# Designing a minibinder against an aromatic, charge-dotted face of an IS200-like transposase domain

The target was the transposase IS200-like domain-containing protein, from Bacteria. The chosen site poses a mixed chemical problem. Aromatic and aliphatic side chains offer greasy surface, but histidines, acids and basic residues sit among them, and an exposed strand edge presents backbone groups that need hydrogen-bonding partners. A binder must therefore cover nonpolar surface without stranding charge or polarity.

Structures and binding changes alike were computed by a prediction model; nothing was measured in the lab.

Target sequence: MIHAVWGTKSRHPYLTKEIRQGVISHIKENAQKKQIYIDTINGYTDHIHCLFGLNADISIAKTLQLIKGESAFWINQEKLTIPKFEWADEYFAASVSESQLNKVRAYILNQEEHHKKISFASEYENFIKKYNFTNHG

Starting binder, a 94-residue minibinder: DEDDDDEDFELRFDAERNDRRFVIILFLNPDRRLEIRDADDDDDEVLLSFPFEIDGDNLTFTFPNGRKVTVSPDDLFDFLFDLFFIFAEALERR

Predicted complex (target, then binder):
Amino acid sequence: MIHAVWGTKSRHPYLTKEIRQGVISHIKENAQKKQIYIDTINGYTDHIHCLFGLNADISIAKTLQLIKGESAFWINQEKLTIPKFEWADEYFAASVSESQLNKVRAYILNQEEHHKKISFASEYENFIKKYNFTNHG
Amino acid sequence: DEDDDDEDFELRFDAERNDRRFVIILFLNPDRRLEIRDADDDDDEVLLSFPFEIDGDNLTFTFPNGRKVTVSPDDLFDFLFDLFFIFAEALERR
Repeated sequence: MIHAVWGTKSRHPYLTKEIRQGVISHIKENAQKKQIYIDTINGYTDHIHCLFGLNADISIAKTLQLIKGESAFWINQEKLTIPKFEWADEYFAASVSESQLNKVRAYILNQEEHHKKISFASEYENFIKKYNFTNHG
Repeated sequence: DEDDDDEDFELRFDAERNDRRFVIILFLNPDRRLEIRDADDDDDEVLLSFPFEIDGDNLTFTFPNGRKVTVSPDDLFDFLFDLFFIFAEALERR
């Protein structure tokens, strides 16, 4: 099982309470049609958490490309957001062992509660922008 | 006298941006630190690093500017995602 997280472009809070469950439901339905097994999915205003089974012939990146591309198209066709909706390019993923599945499921389902408590972005945005990243010599 | 005397364990997380792969590693022993590395580089270049401490169940990270952030286990995944998102944006803005 893979636990993946991806966000909206520029962390815009596109996923309001009004549309979020509809978007999540659409993602689940489309994934089923593509034979992608989603165990648990939930989100917040600017990101989605998804626990899914990785098929042997498809990469994590390809799996997420299929989900993100179709859902962004659908959101825009339905005009659910202003401005036009986009997902960010990046994702974050980790393998989940059998012993940790229940903990990860609970974590995903409790997203609303987590984000009421935490605002890390502004705290390290200033630090990260000043950190000397080297792409390569 | 257990074989699990090994205190050199780590947590690894995969990340990707624009077909470029990264790994985020939380080293738990002996030096507790977070690293973001280029996963496509044969040398595993370390792109970002800062230490953390374990305080009860929580992790307290120290950024290079001396600022500390304390993260519960329940918030760790979101913390790592937020950190990676900010890192990836900063990398692109260069």

In the starting model, binder strand 1 ran along the target's edge strand, with D14 and E16 sharing backbone hydrogen bonds with target A93 and Y91. Binder R17 formed a salt bridge with target E90. Binder helix 1 lay across the site, where F77, L80 and F81 met target F92, and F87 and L91 met target F133. Strands 4 to 6 and their loops reached target F120, F127 and Y131. This design was the first parent.

## 1. A15S and A90V

This candidate carried two mutations: A to S at position 15 and A to V at position 90. In the parent, A15 on strand 1 made slight contact with target Y91 and F92, while A90 on helix 1 packed against target F133. Predicted binding was weaker, and the parent stayed. Neither new side chain was placed reliably. Added polarity at 15 or added bulk at 90 might be responsible, but the pair cannot be separated.

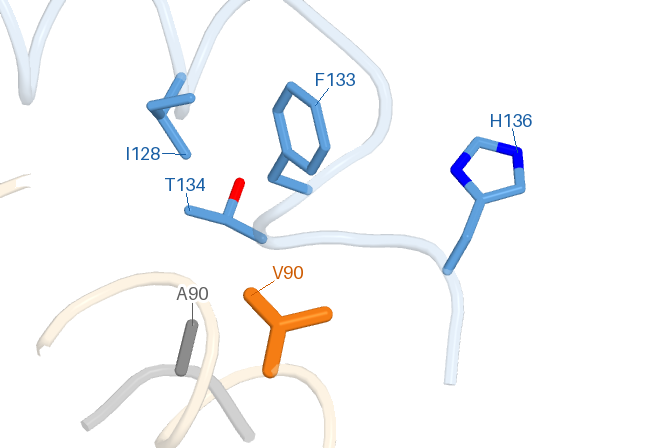
Close-up of A90V, with the old side chain in gray, the new one in orange and target residues I128, F133, T134 and H136 in blue. The close-ups each come from a single predicted structure, whose polar contacts are dashed; some don't hold up in repeat predictions, and the text doesn't count them.

## 2. K68R

The mutation was K to R at position 68, on strand 6, where the lysine had no lasting contact with the target. Predicted binding was essentially unchanged, so the parent was kept. R68 found no steady partner either. Elsewhere, the backbone of binder V46 gained a hydrogen bond to target H136, and binder F79 lost its packing on target Y124. A swap that preserves positive charge away from the target would be expected to matter little.

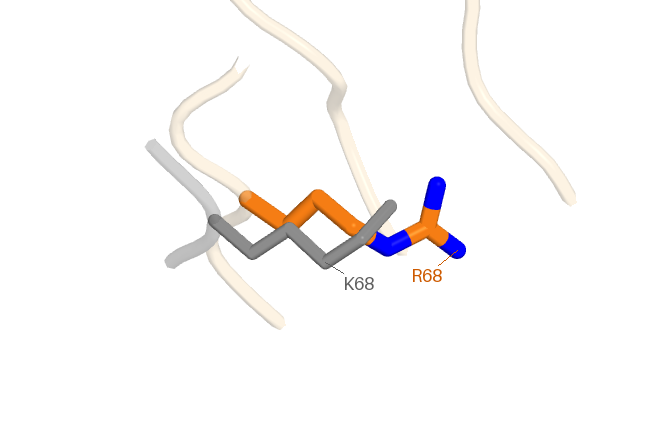
Close-up of K68R, where no target residue is close enough to be drawn.

## 3. R67K

Next came R to K at position 67, also on strand 6. The arginine lay near target E123 but touched it only lightly. The candidate matched the parent in predicted binding, and the parent stayed. K67 kept the same light contact. Both side chains are positively charged, which probably explains why E123 met a similar neighbor in each case.

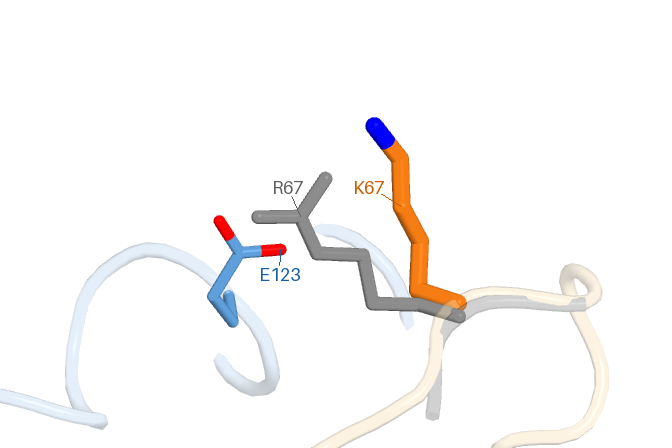
Close-up of R67K beside target residue E123.

## 4. R20F

At position 20, on strand 2, R was changed to F. The arginine had made a hydrogen bond to target N135. Predicted binding came out weaker, and the parent was retained. The phenylalanine had no dependable position in the model. Its side chain cannot form a conventional hydrogen bond, so the loss of the polar link to N135 is a plausible cause.

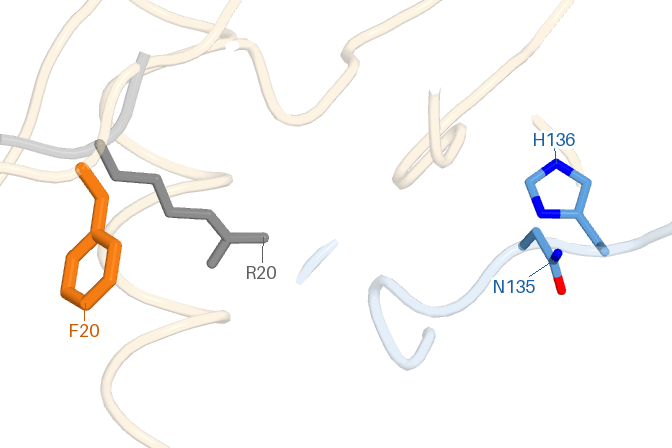
Close-up of R20F near target residues N135 and H136.

## 5. F87Y

This mutation, F to Y at position 87, added a hydroxyl to an aromatic ring on helix 1. F87 had packed against target F133. The result was weaker predicted binding, and the parent did not change. Y87 was not modelled with confidence. A polar group introduced into a greasy contact may have carried a cost that no new partner repaid.

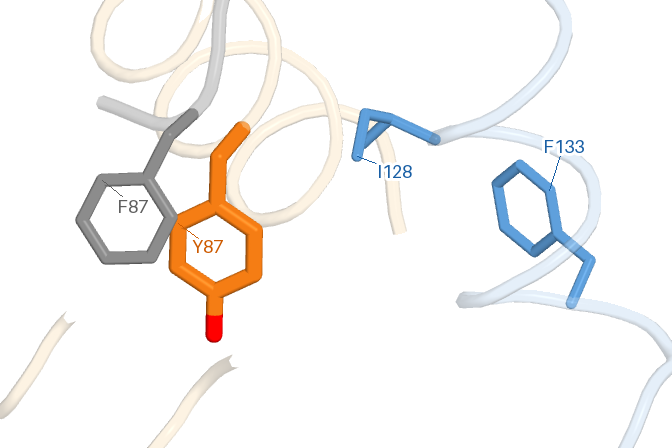
Close-up of F87Y with target residues I128 and F133.

## 6. S49W

Position 49, on strand 4, was changed from S to W. The small serine had made only marginal contact with target Y131. Predicted binding held level, leaving the parent in place. W49 still made only marginal contact with Y131, while elsewhere binder R67 packed on target E123 and binder F77 on target A93. The larger aromatic surface apparently went largely unused.

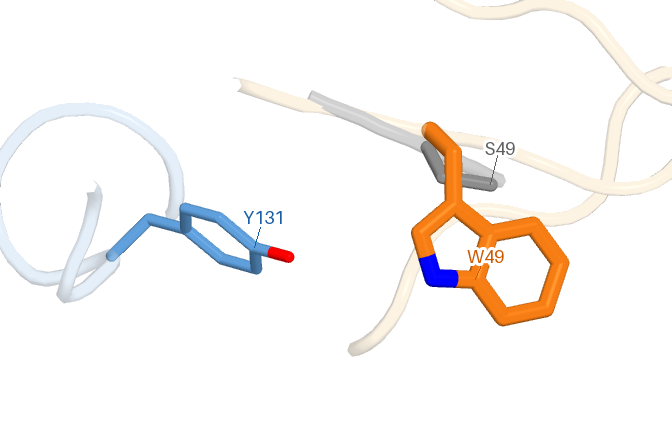
Close-up of S49W and target residue Y131.

## 7. N65F

The mutation was N to F at position 65, in a loop where the asparagine packed on target F127. No real change in predicted binding followed, and the parent stayed. F65 made no steady contact with the target, although the side chain of binder E45 gained a hydrogen bond to the backbone of target H136. An aromatic residue near another aromatic does not guarantee stacking, and the original contact with F127 was probably worth little.

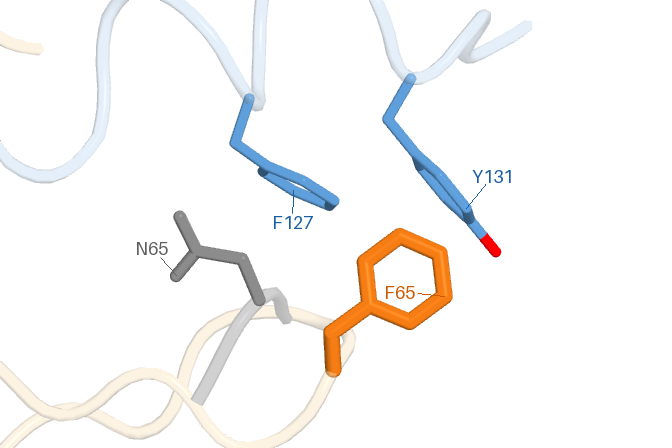
Close-up of N65F with target residues F127 and Y131.

## 8. E45D

Here E became D at loop position 45. The glutamate had brushed against target T134, N135 and H136. The two designs were about equal in predicted binding, and the parent was kept. D45 lost those faint contacts, while binder F77 gained packing on target A93. Aspartate keeps the negative charge on a shorter side chain, which may account for both the lost reach and the small consequence.

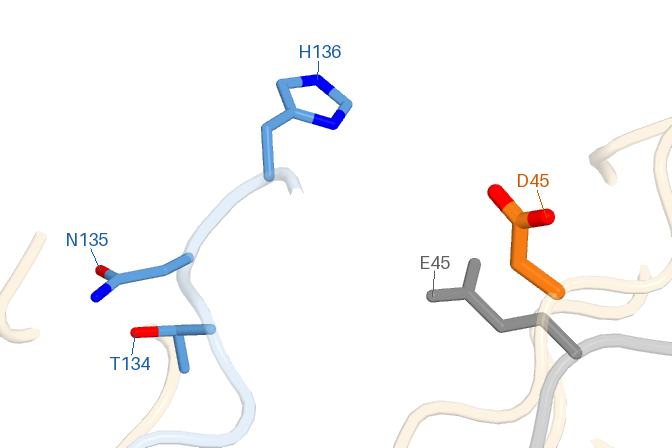
Close-up of E45D near target residues T134, N135 and H136.

## 9. N65G and D78Y

Two mutations were combined: N to G at position 65 and D to Y at position 78. N65 packed on target F127, and D78, on helix 1, made hydrogen bonds to target H49 and Y107. Overall, predicted binding barely moved, and the parent remained. G65 made no steady contact. Y78 made a hydrogen bond to target R11 and packed on H47, H115 and F120; binder F77 also packed on target A93, and binder D82 gained a hydrogen bond to target Y124. New contacts may have offset lost ones, though the pair hides each mutation's share.

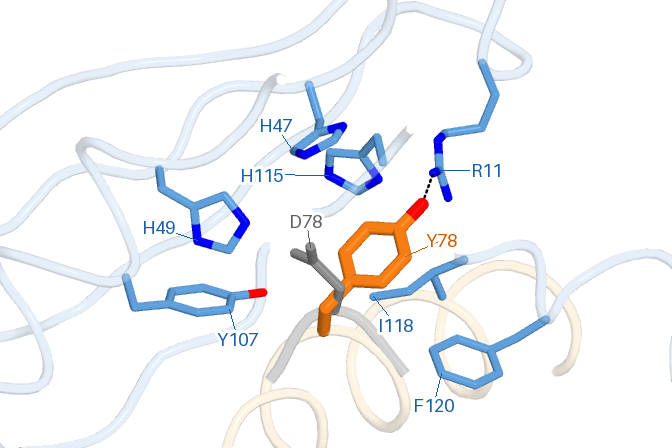
Close-up of D78Y among target residues R11, H47, H49, Y107, H115, I118 and F120.

## 10. D75T

At position 75, on helix 1, D was replaced by T. The aspartate made a hydrogen bond to target H114 and packed on target I118. Predicted binding was much the same, so the parent was not replaced. T75 kept the I118 contact but not the hydrogen bond. Binder R94 gained a hydrogen bond to the backbone of target K130, and binder F79 lost its packing on target Y124. The polar link to H114 was apparently dispensable in this setting.

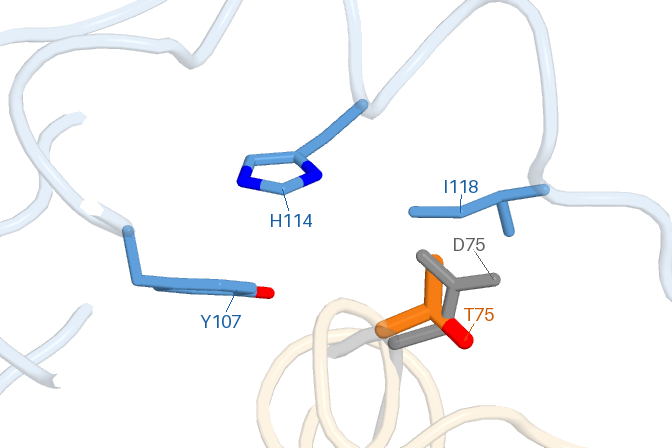
Close-up of D75T with target residues Y107, H114 and I118.

## 11. E16D and D82G

This candidate paired E to D at position 16 with D to G at position 82. E16, on strand 1, shared a backbone hydrogen bond with target Y91, made another hydrogen bond to it and packed on it. D82, on helix 1, formed a salt bridge with target R11 and packed on target Y124. The pair gave weaker predicted binding, and the parent stayed. Neither replacement was placed reliably. Glycine has no side chain to offer R11 a charge, but the shorter acid at 16 could equally have contributed.

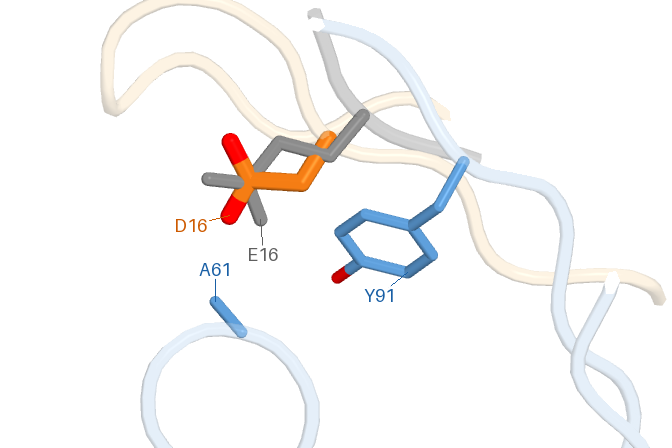
Close-up of E16D with target residues A61 and Y91.

## 12. F81Y

The mutation was F to Y at position 81, on helix 1. The phenylalanine had packed on target V5, W6 and F92. Predicted binding was far stronger, and the candidate became the new parent, carrying Y81 forward. Y81 packed on target V5, R11, E90 and F92, with hydrogen bonds to E90 and to the backbone of G7. Binder N18 gained a backbone hydrogen bond with target D89, and F84 gained packing on F92; D19 came close to the like-charged D89, and F85 lost its contact with E90. The likely benefit was an aromatic ring whose hydroxyl had polar partners.

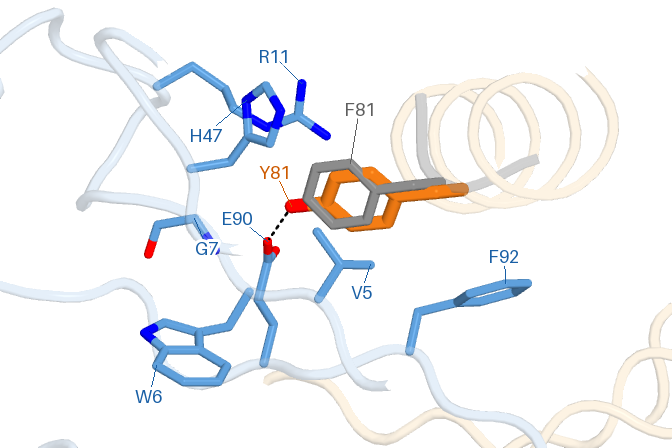
Close-up of F81Y among target residues V5, W6, G7, R11, H47, E90 and F92.

## 13. D19E

With Y81 in the parent, loop position 19 was changed from D to E. D19 sat near target D89, which carries the same negative charge. Predicted binding showed no clear shift, and the parent stayed. E19 touched D89 only lightly. Since the mutation kept the charge, it probably left the unfavorable pairing largely unresolved.

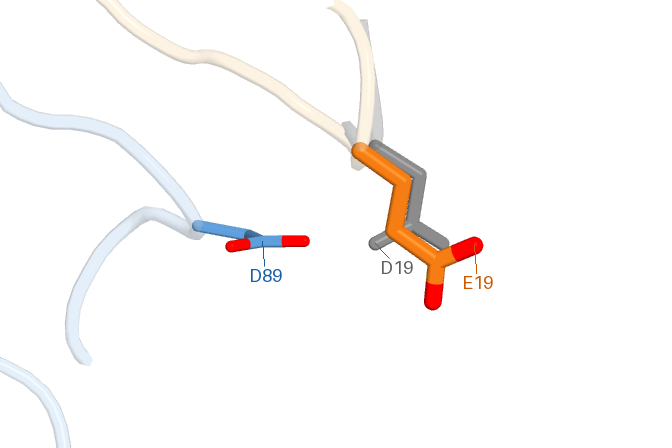
Close-up of D19E beside target residue D89.

## 14. V46N

Position 46, in a loop, went from V to N. The valine had made faint contact with target H136. This candidate had weaker predicted binding than the parent, which was retained. N46 made no steady contact, even as binder D78 gained a hydrogen bond to target H115 and binder D82 packed on target F120. The contacts do not clearly explain the loss.

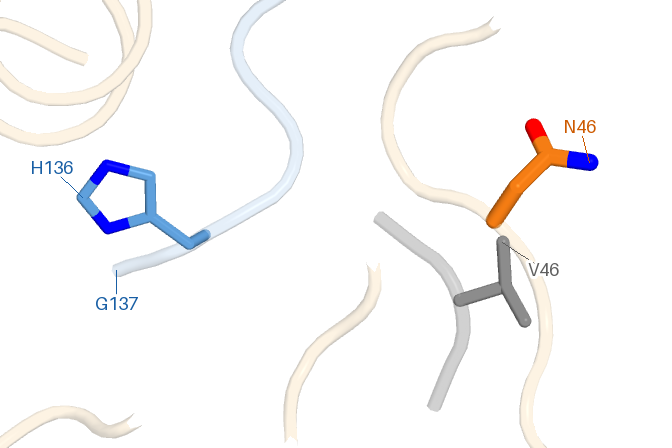
Close-up of V46N near target residues H136 and G137.

## 15. F77L

On helix 1, F was changed to L at position 77. The phenylalanine packed on target H3, V5, H49 and F92. Predicted binding was far weaker, and the parent stayed. L77 could not be placed with confidence. Leucine is nonpolar too, but it is smaller and lacks an aromatic ring, so it probably could not fill the same role.

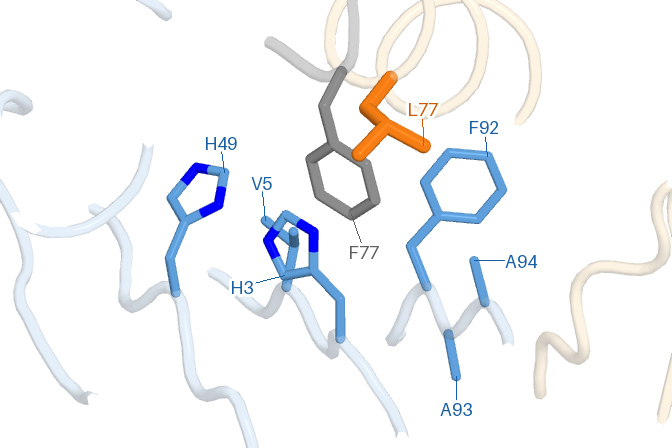
Close-up of F77L among target residues H3, V5, H49, F92, A93 and A94.

## 16. N18S

The mutation N to S at position 18 altered a loop residue whose backbone shared a hydrogen bond with target D89. Weaker predicted binding was the outcome, and the parent did not change. S18 nevertheless kept that same backbone hydrogen bond. The listed contacts therefore leave the loss unexplained.

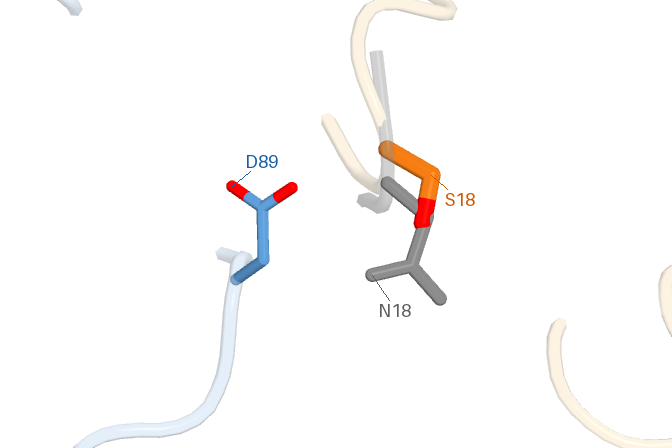
Close-up of N18S beside target residue D89.

## 17. D78M

D was changed to M at position 78, on helix 1. In this parent, the aspartate made hydrogen bonds to target H49, Y107 and H114 and packed on Y107. Predicted binding was stronger, and M78 joined Y81 in the new parent. The methionine packed on target H47 and H115, while binder L83 lost its contact with target I128. Nonpolar contact with the histidines may have suited this spot better than the charged aspartate did, despite its hydrogen bonds.

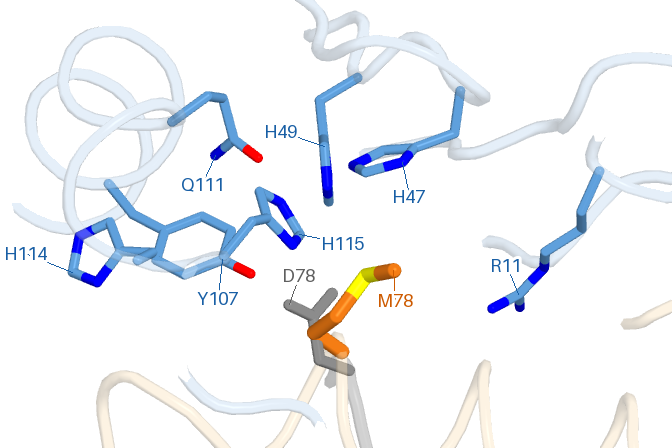
Close-up of D78M among target residues R11, H47, H49, Y107, Q111, H114 and H115.

## 18. F85R and I86A

Two helix 1 mutations came together: F to R at position 85 and I to A at position 86. F85 packed on target R11, and I86 on target A121, Y124, E125 and I128. Predicted binding was stronger again, so both mutations entered the new parent. R85 packed on target E90 and on the like-charged R11, while A86 made only light contact with R11 and I128. Binder E89 gained a salt bridge with R11, whereas Y81 and D82 lost their contacts with it. Attraction between R85 and the acidic E90 may have helped, but neither mutation was isolated.

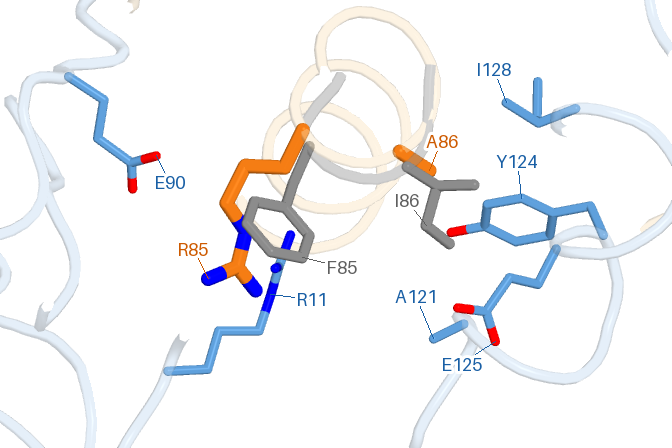
Close-up of F85R and I86A with target residues R11, E90, A121, Y124, E125 and I128.

## The best design and what this target wants

The best design was this last parent, carrying F81Y, D78M, F85R and I86A. Its predicted binding was far stronger than that of the starting design.

Best binder sequence: DEDDDDEDFELRFDAERNDRRFVIILFLNPDRRLEIRDADDDDDEVLLSFPFEIDGDNLTFTFPNGRKVTVSPDDLFMFLYDLFRAFAEALERR

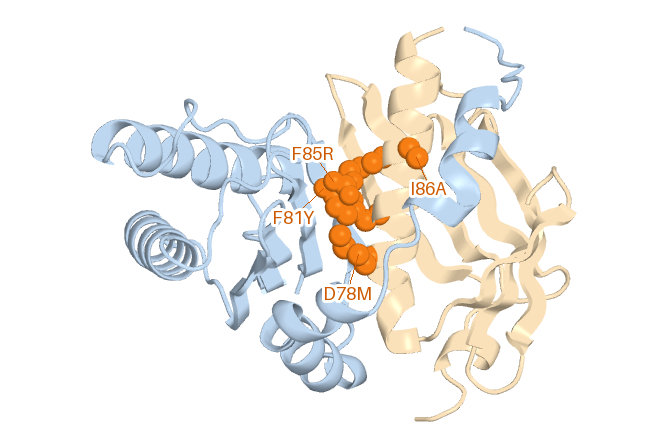
The whole final complex, with the target in pale blue, the binder in pale orange and the side chains that differ from the start as orange spheres.

The predictions favored a binder that pairs its strand 1 with the target's edge at Y91 and A93 and lays an aromatic-rich helix over F92. Position 77 called for phenylalanine; leucine was a poor substitute. Position 81 favored tyrosine, whose ring met V5 and F92 while its hydroxyl had polar partners at G7 and E90. Position 87, against F133, favored plain phenylalanine. The same hydroxyl was thus predicted to help at one helix position and hurt at another, so a polar group should be added only where it has a partner.

At position 78, near H47 and H49, methionine was favored over aspartate; tyrosine, tested only alongside N65G, brought no gain. Arginine at 85 with alanine at 86 was favored as a pair, with credit unassigned. Arginine at 20 was preferred to phenylalanine, valine at 46 to asparagine, and asparagine at 18 to serine, the last two without a clear contact-based reason. The losses from A15S with A90V, and from E16D with D82G, advise caution at those positions without showing which change mattered.

Positions 19, 45, 49, 65, 67, 68 and 75 tolerated the single changes tried, so they seem less promising places to seek gains. Above all, the predictions advise against trimming the aromatic contact at 77, placing an unpartnered hydroxyl against F133, or assuming that a larger side chain will find a contact.